Mutating an antibody Fv against a cyanobacterial capsid protein

Target, a capsid protein from Cyanobacteriota: MSTLNQLNAIDETLFTELTAEQSEIVEGGMFLKIYSIESVVSRADVAGADDAYIKFQGNKVWGDKTMSTGDVRSVNVLRYFDKTFETVSLFDEDWGRDDHLGSFTVSRPTNGLAVASVSGSGSKYNVYYEVYA

Starting Fv, with heavy chain (HC) and light chain (LC) each numbered sequentially: VH: EVKLLESGGGLVKPGGSLKLSCTASGIDFEESHLSWVRQIPEKRLEWVASIYPFDRTRYPDSVAGRFTISRDNVRNILYLQMSSLRSEDTALYYCARGTQLDYWGQGTLVTVSS VL: DIVMTQAAFSNPVTLGTSASISCRSTKSVVHDNDYYQLYWYLQKPGQSPQLLIYQADIRASGVPNRFSSSGSGTDFTLRISRVEAEDVGVYYCAQSYQLTLTFGGGTKLEIK

Computed backbone of the complex, before any changes:
């Protein structure tokens, strides 16, 4: 029990990497941890399922994963940001142009697990995340 | 098909402890969001605990520090460890799946009485 | 915590007519993207609760289209057109804003 705290091995490794020098780098920035996403409704695609992926800071950080209504997928992504606000965006990969499934902003510590509810292209998702300094 | 079955309820004295179990089938257990919800004898529903992937947990203030939700992903069992039980914890305890609680078990009765 | 308030009984209705059940929250249950974490459940006599509507206006799988929900901010209404005998039970609203779930006290549907 004591070895299975709220942090996983990746989070512990990242905290270990925050040495004195890296503390100055983090002083003005924050960490975003995305734990999982949940499809409330997957309707961006004709087949009734999305091929979901996540973008952050212009990069795909997770996906593609098939998401049907009610599906929950582990994400387990940790990213640093130092701007006042950053945007997390969800997309459905499709032939031609990908559909935007919604976005939310991160800016302040969440004080534990938080949820962002996003929608777009007929789909609705919950994103489970944490922001900390 | 999703099936949830609670067990471990019973009679316990105030200040005592009890551990509830919920067996689950038909779901991707490790990836699932799971909750305990209780129904007080006046038919009110009260959320008690939730667990999310990577064992992130949430509790209302009424049970924080007294109840612990956990799970065994090998055996597909959700647990609720209850301690420092009070008479107001007397209820039928359900496990339920998802953020929207789209599947519910039949409940297990916990009675806290002298 | 956000308190959800319901009347204990609906206005009695005749089978085949419509019913409305109201729910009020003490704070808005809207997320930043105008995305409501509002739910409706039905508990039929002797049964566990069953999900009827989630996200304020989406019917759960298998729920007839005669059930609908509307509202905004702090005031929400479940409507049942063409009430049937099987609709008898207690209707609960609930919200999960910021992962803190609270239920209304329930409204018993009464049929004349």
């Amino acid at each position: 029990m004591s070895t299975l705290n709220q942090l996983n091995a990746i989070d512990e490794t990242l905290f270990t990497e925050l040495t004195a020098e890296q503390s100055e780098i983090v002083e003005g920035g924050m960490f975003l941890k995305i734990y999982s996403i949940e499809s409330v409704v997957s309707r961006a695609d004709v087949a009734g399922a999305d091929d979901a992926y996540i973008k952050f800071q212009g990069n795909k950080v997770w996906g593609d994963k098939t998401m049907s209504t009610g599906d929950v997928r582990s994400v387990n992504v940790l990213r640093y940001f130092d701007k006042t606000f950053e945007t997390v965006s969800l997309f459905d990969e499709d032939w031609g142009r990908d559909d935007h499934l919604g976005s939310f902003t991160v800016s302040r510590p969440t004080n534990g697990l938080a949820v962002a509810s996003v929608s777009g292209s007929g789909s609705k998702y919950n994103v489970y995340y944490e922001v900390y300094a | 098909e999703v099936k949830l079955l609670e067990s471990g309820g019973g009679l316990v004295k105030p200040g005592g402890s009890l551990k509830l179990s919920c067996t689950a089938s038909g779901i991707d257990f490790e990836e699932s969001h799971l909750s305990w919800v209780r129904q007080i004898p006046e038919k009110r529903l009260e959320w008690v605990a939730s667990i999310y992937p990577f064992d992130r947990t949430r509790y209302p203030d009424s049970v924080a520090g007294r109840f612990t939700i956990s799970r065994d992903n090998v055996r597909n069992i959700l647990y609720l460890q209850m301690s420092s039980l009070r008479s107001e914890d007397t209820a039928l305890y359900y496990c339920a799946r998802g953020t929207q609680l789209d599947y519910w078990g039949q409940g297990t009765l916990v009675t806290v009485s002298s | 915590d956000i308190v959800m308030t319901q009347a204990a009984f609906s206005n009695p209705v005749t089978l085949g007519t419509s019913a409305s059940i109201s729910c009020r929250s003490t704070k808005s249950v809207v997320h930043d993207n105008d995305y409501y974490q509002l739910y409706w459940y039905l508990q039929k006599p002797g049964q566990s609760p069953q999900l009827l509507i989630y996200q304020a206006d989406i019917r759960a799988s298998g729920v007839p289209n005669r059930f609908s929900s509307s509202g905004s901010g702090t005031d929400f209404t479940l409507r049942i057109s063409r009430v049937e005998a099987e609709d008898v039970g207690v209707y609960y609203c609930a919200q999960s804003y910021q992962l803190t779930l609270t239920f209304g006290g329930g409204t018993k549907l009464e049929i004349k």

Every structure and outcome here reflects how a prediction model saw the interface, and none was measured in a laboratory.

1. The first variant combined HC H33S with LC Y54L, and predicted binding was greatly reduced. HC H33, in CDR-H1, had rested against target E38, V72 and Y128, while framework residue LC Y54 had touched target V40 and hydrogen-bonded to its backbone. The variant could not be placed reliably on the target. Both side chains became smaller, which may have removed needed support, but neither mutation could be blamed alone.

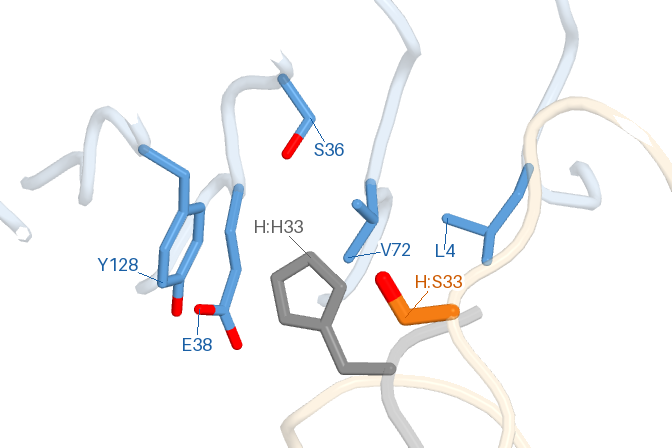
HC H33S near target E38, V72 and Y128, with the old side chain gray, the new one orange and target residues blue. Throughout, dashed lines are the polar contacts of just the one model drawn; the discussion ignores those that don't recur across predictions.

2. HC R56E, in CDR-H2, made a far poorer predicted binder than the starting design. The arginine had formed a salt bridge with target E130 and lain against target Y35 and L113. With glutamate, no dependable complex emerged, plausibly because an attraction between opposite charges had become a repulsion.

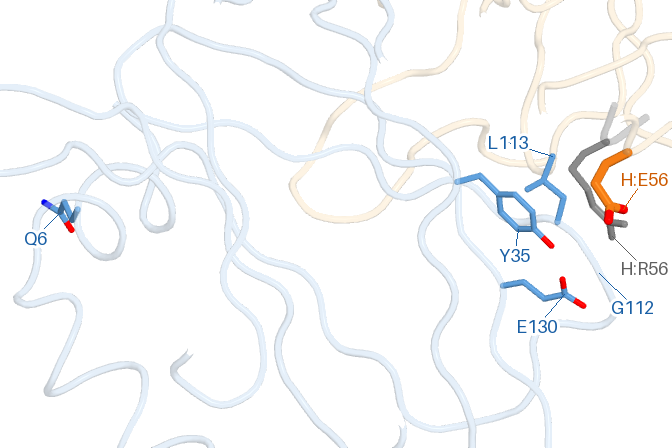
HC R56E beside target Y35, L113 and E130.

3. With HC F54L, in CDR-H2, predicted binding was essentially unchanged. Phenylalanine had contacted target Y35, S74 and N76, and leucine kept Y35 and N76. Neither the aromatic ring nor its reach to S74 appeared essential. The starting design was retained.

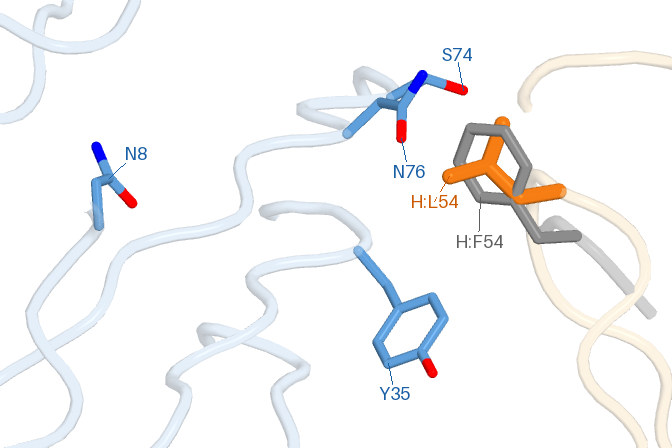
HC F54L with target Y35, S74 and N76.

4. HC H33I improved predicted binding and gave the best design so far. Of histidine's partners, isoleucine kept only target Y128. Hydrogen bonds shifted elsewhere: the LC D34 backbone gained one to target K124 and LC Y35 gained one to target N126, while those from HC T99 to target Y128 and from LC Y54 to the target V40 backbone disappeared. A nonpolar side chain may suit the Y128 ring better, although the wider rearrangement could also have contributed.

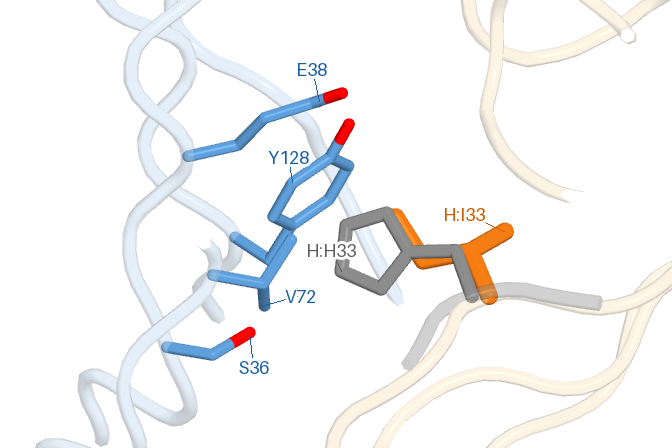
HC H33I among target S36, E38, V72 and Y128.

5. Pairing HC Y52D with LC L99G sharply reduced predicted binding. HC Y52 in CDR-H2 and LC L99 in CDR-L3 had both leaned on target L113 and Y128, and the leucine also covered target A114 and V115. No reliable binding arrangement remained. Placing a charge beside this largely nonpolar patch and removing a side chain from it could each have been costly.

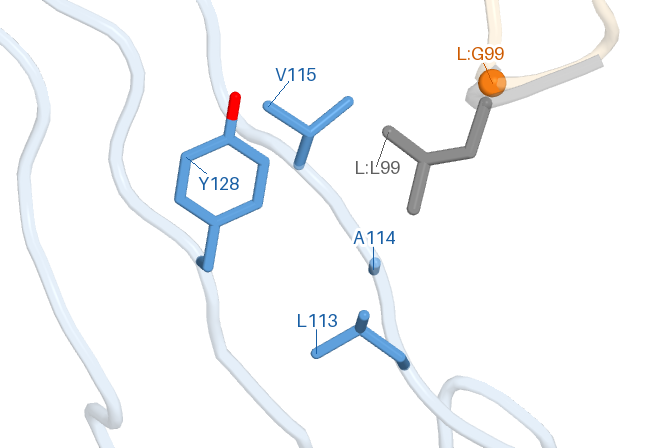
LC L99G, overlaid on the earlier design's pose, with target L113, A114, V115 and Y128.

6. The variant carrying HC R58N and LC Y54R was a much poorer predicted binder. HC R58, in CDR-H2, had only grazed target L113, whereas LC Y54 had sat against target V40. The new complex was too uncertain to interpret. As in variant 1, losing the tyrosine beside that valine may have mattered, but again a second mutation came with it.

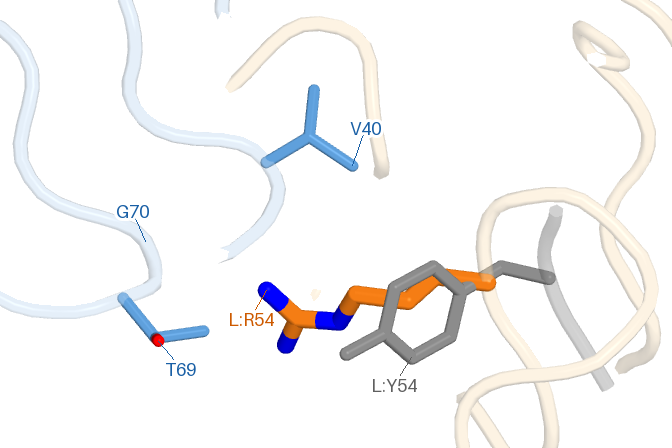
LC Y54R near target V40, T69 and G70.

7. LC Y35P and LC L99I together reduced predicted binding severely. LC Y35, in CDR-L1, had contacted target S117 and K124 and hydrogen-bonded to target N126, and LC L99 had covered the patch around target V115. The Fv no longer had a well-defined position. Proline removes the ring and restricts the backbone, while isoleucine branches closer to the backbone than leucine, so either might have spoiled the fit.

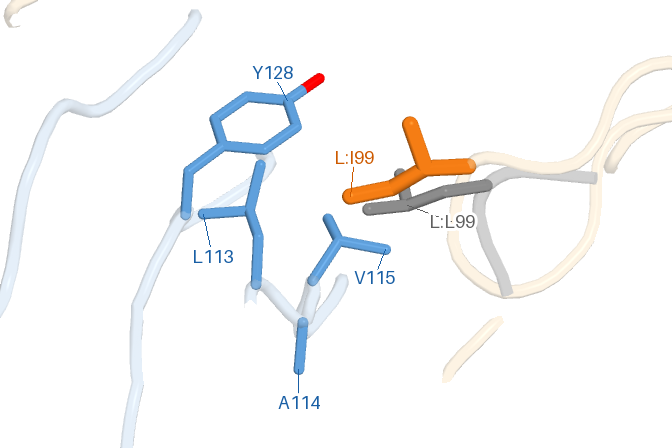
LC L99I with target L113, A114, V115 and Y128.

8. LC I58F, in CDR-L2, reduced predicted binding and was not kept. Isoleucine had just brushed target V41, and phenylalanine made fuller contact with it, but the hydrogen bond from the LC D34 backbone to target K124 was lost. The larger ring may have gained its local contact at the expense of the neighbouring loop.

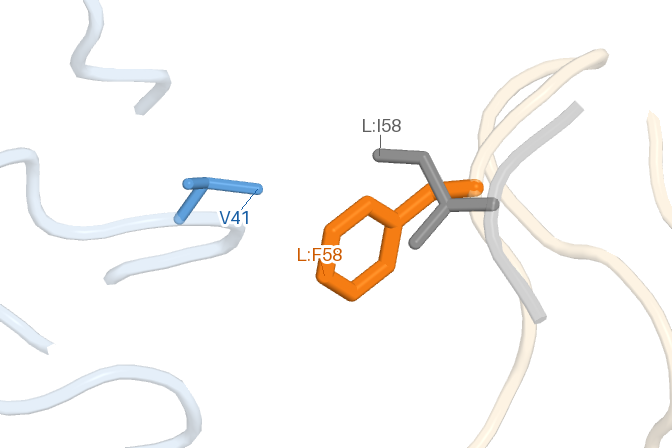
LC I58F beside target V41.

9. HC T99S, in CDR-H3, produced a better predicted binder and was carried forward. Threonine had both pressed against target E38 and hydrogen-bonded to it, and serine kept just the hydrogen bond. This suggested that the hydroxyl was the useful part, and that the extra methyl group fitted less comfortably beside the carboxylate.

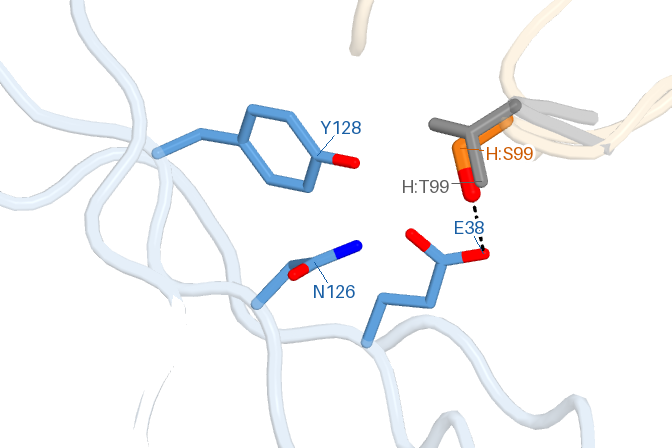
HC T99S near target E38, N126 and Y128.

10. When HC F54L was combined with LC D34G, predicted binding improved, and both mutations were kept. Leucine again held target Y35 and N76 while giving up S74, and HC P53 gained contact with target V72. At LC position 34, in CDR-L1, neither aspartate nor glycine touched the target consistently in this comparison. The neutral result of variant 3 hinted at a role for the glycine or the combination, but the contacts offered no clear explanation.

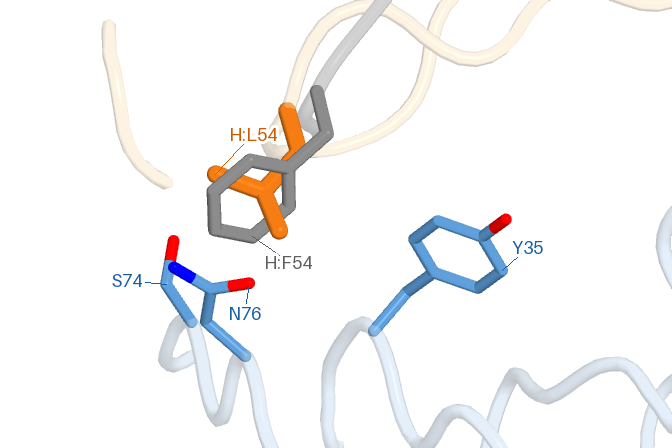
HC F54L beside target Y35, S74 and N76.

11. HC R56D caused a large drop in predicted binding. Arginine had still been paired with target E130 and in contact with target Y35 and L113, whereas the aspartate variant had no trustworthy placement. Both acidic residues had now given the same result here, strengthening the inference that E130 disfavors a negative neighbour.

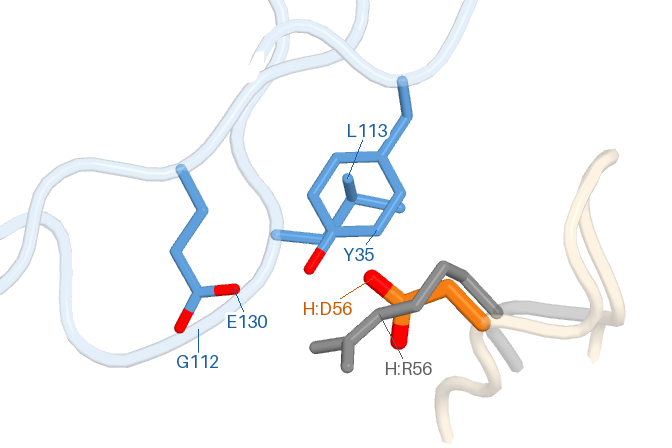
HC R56D with target Y35, L113 and E130.

12. HC R58Q left predicted binding about the same and was not adopted at this step. Glutamine, like arginine, made only glancing contact with target L113. Unlike HC R56, this arginine had no salt bridge to the target, which probably explained why its charge was dispensable.

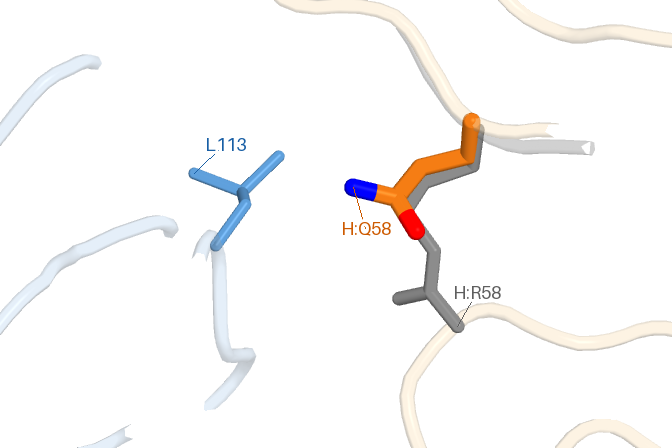
HC R58Q near target L113.

13. HC R56K with LC Y35F improved predicted binding, and the pair entered the best design so far. Lysine preserved the salt bridge to target E130 and the contacts with target Y35 and L113. Phenylalanine, lacking the hydroxyl, lost the hydrogen bond to target N126, but stayed against target S117 and K124 and added V40. The LC G34 backbone also gained a hydrogen bond to K124. Both mutations conserved a main feature, charge or ring, and their contributions could not be separated.

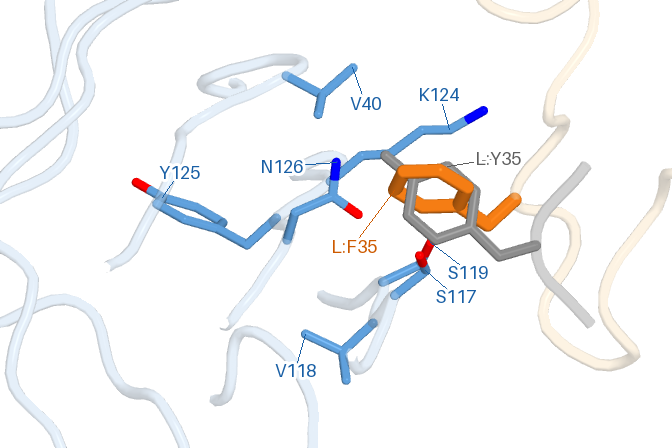
LC Y35F among target V40, S117, K124 and N126.

14. After HC Y52F, predicted binding was much as before, so tyrosine stayed. Either ring lay against target L113 and Y128, suggesting that the hydroxyl mattered little. HC R58 gained contact with L113 and a hydrogen bond to its backbone, yet these additions brought no evident benefit.

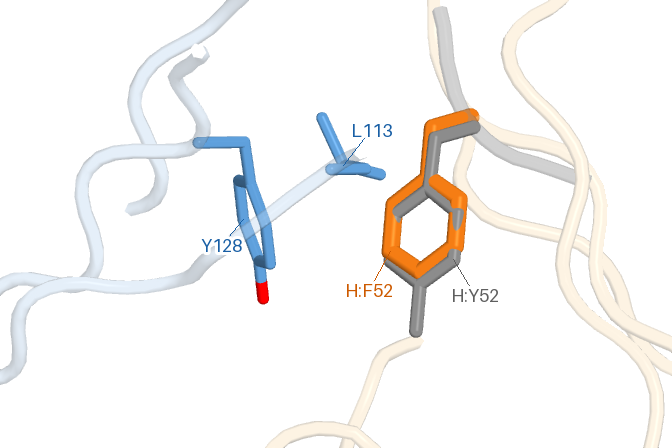
HC Y52F beside target L113 and Y128.

15. The combination of HC R58Q and LC Q37F was a better predicted binder and became the best design so far. HC Q58 settled against target L113, which arginine had only skimmed. In CDR-L1, LC F37 replaced a hydrogen bond to target S117 with a ring contact. The HC S99 backbone gained a hydrogen bond to target E38, while LC H31 lost contact with S117. Since HC R58Q alone had been neutral, the phenylalanine was the likelier contributor, though it was never tested by itself.

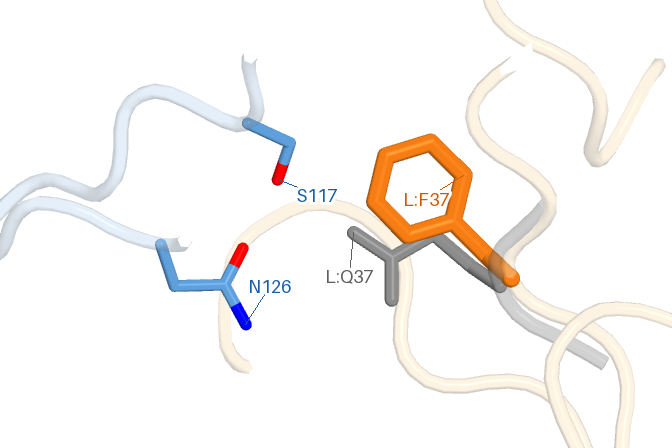
LC Q37F with target S117 and N126.

16. With HC G98S and LC F35L, predicted binding fell steeply. HC position 98, in CDR-H3, made marginal contact with target E38 both before and after. LC L35 kept target S117 and K124 and gained V118, but lost the ring's contacts with V40 and N126. Target K124 also lost its hydrogen bond to the LC G34 backbone and its contact with LC Q55. These changes pointed toward the missing ring, although replacing glycine could also have strained CDR-H3.

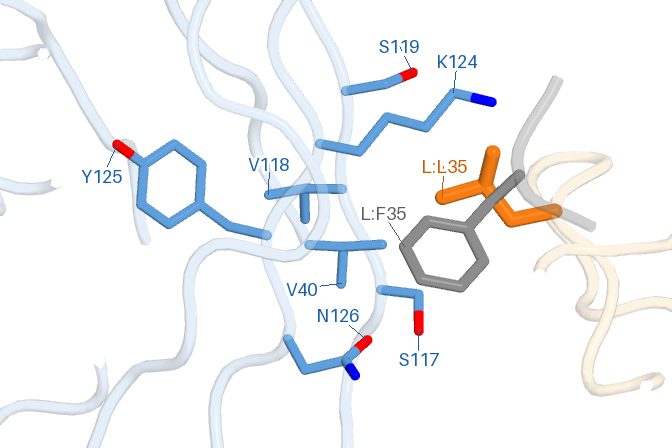
LC F35L among target V40, S117, V118, K124 and N126.

17. HC S99R made no appreciable difference to predicted binding, and serine was retained. Serine had hydrogen-bonded to target E38 through both side chain and backbone. Arginine instead lay against target E38 and Y128 without forming a salt bridge, and HC P53 gained contact with target S74. The added contact surface may have offset the lost hydrogen bonds.

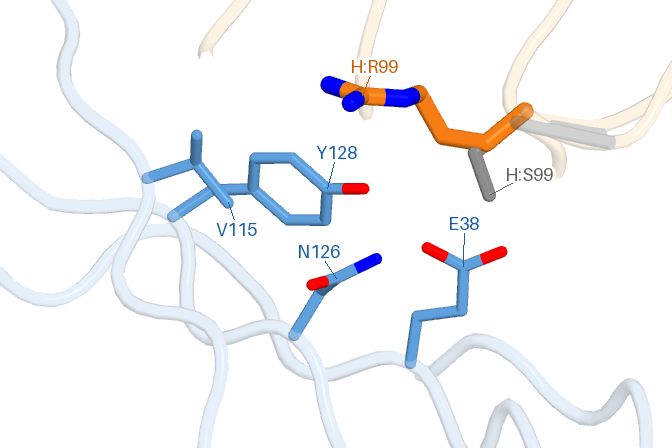
HC S99R near target E38, V115, N126 and Y128.

The best design overall was variant 15, a far better predicted binder than the start, with a confidently modelled interface. It carried HC H33I, F54L, R56K, R58Q and T99S, together with LC D34G, Y35F and Q37F.

Final sequence: VH: EVKLLESGGGLVKPGGSLKLSCTASGIDFEESILSWVRQIPEKRLEWVASIYPLDKTQYPDSVAGRFTISRDNVRNILYLQMSSLRSEDTALYYCARGSQLDYWGQGTLVTVSS VL: DIVMTQAAFSNPVTLGTSASISCRSTKSVVHDNGFYFLYWYLQKPGQSPQLLIYQADIRASGVPNRFSSSGSGTDFTLRISRVEAEDVGVYYCAQSYQLTLTFGGGTKLEIK

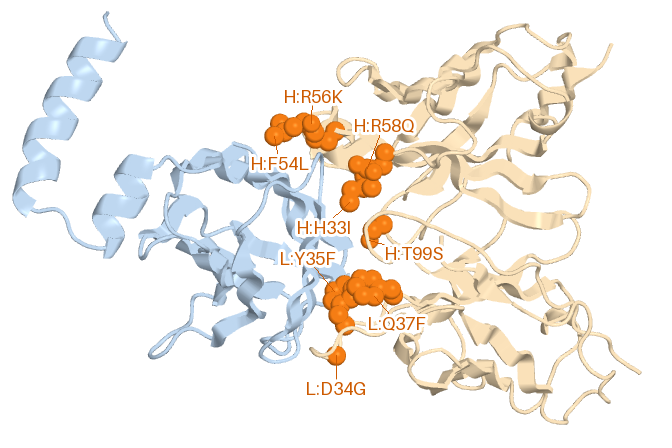
The whole final complex, with the target pale blue, the binder pale orange and side chains that differ from the start as orange spheres.

Against this target, the predictions favored nonpolar cover for the surface around target L113, V115 and Y128, supplied by isoleucine at HC 33, an aromatic ring at HC 52 and leucine at LC 99. Beside that patch they favored a positive charge at HC 56, either lysine or arginine, facing target E130. Around target V40, S117 and K124, the best design used aromatic residues at LC 35, 37 and 54 and glycine at LC 34, although the evidence for each came from paired mutations.

Polar contacts completed the modelled interface. Serine was preferred to threonine at HC 99, opposite target E38, with arginine doing about as well as serine, and the unmutated HC E31 hydrogen-bonded to target S74. HC 54 accepted leucine or phenylalanine, and HC 58 glutamine or arginine.

The predictions argued most clearly against an acidic residue at HC 56, and less strongly against phenylalanine at LC 58. Large losses also accompanied every pair that removed the ring at HC 52, LC 35 or LC 54, or replaced LC L99, so keeping those features was the safer choice.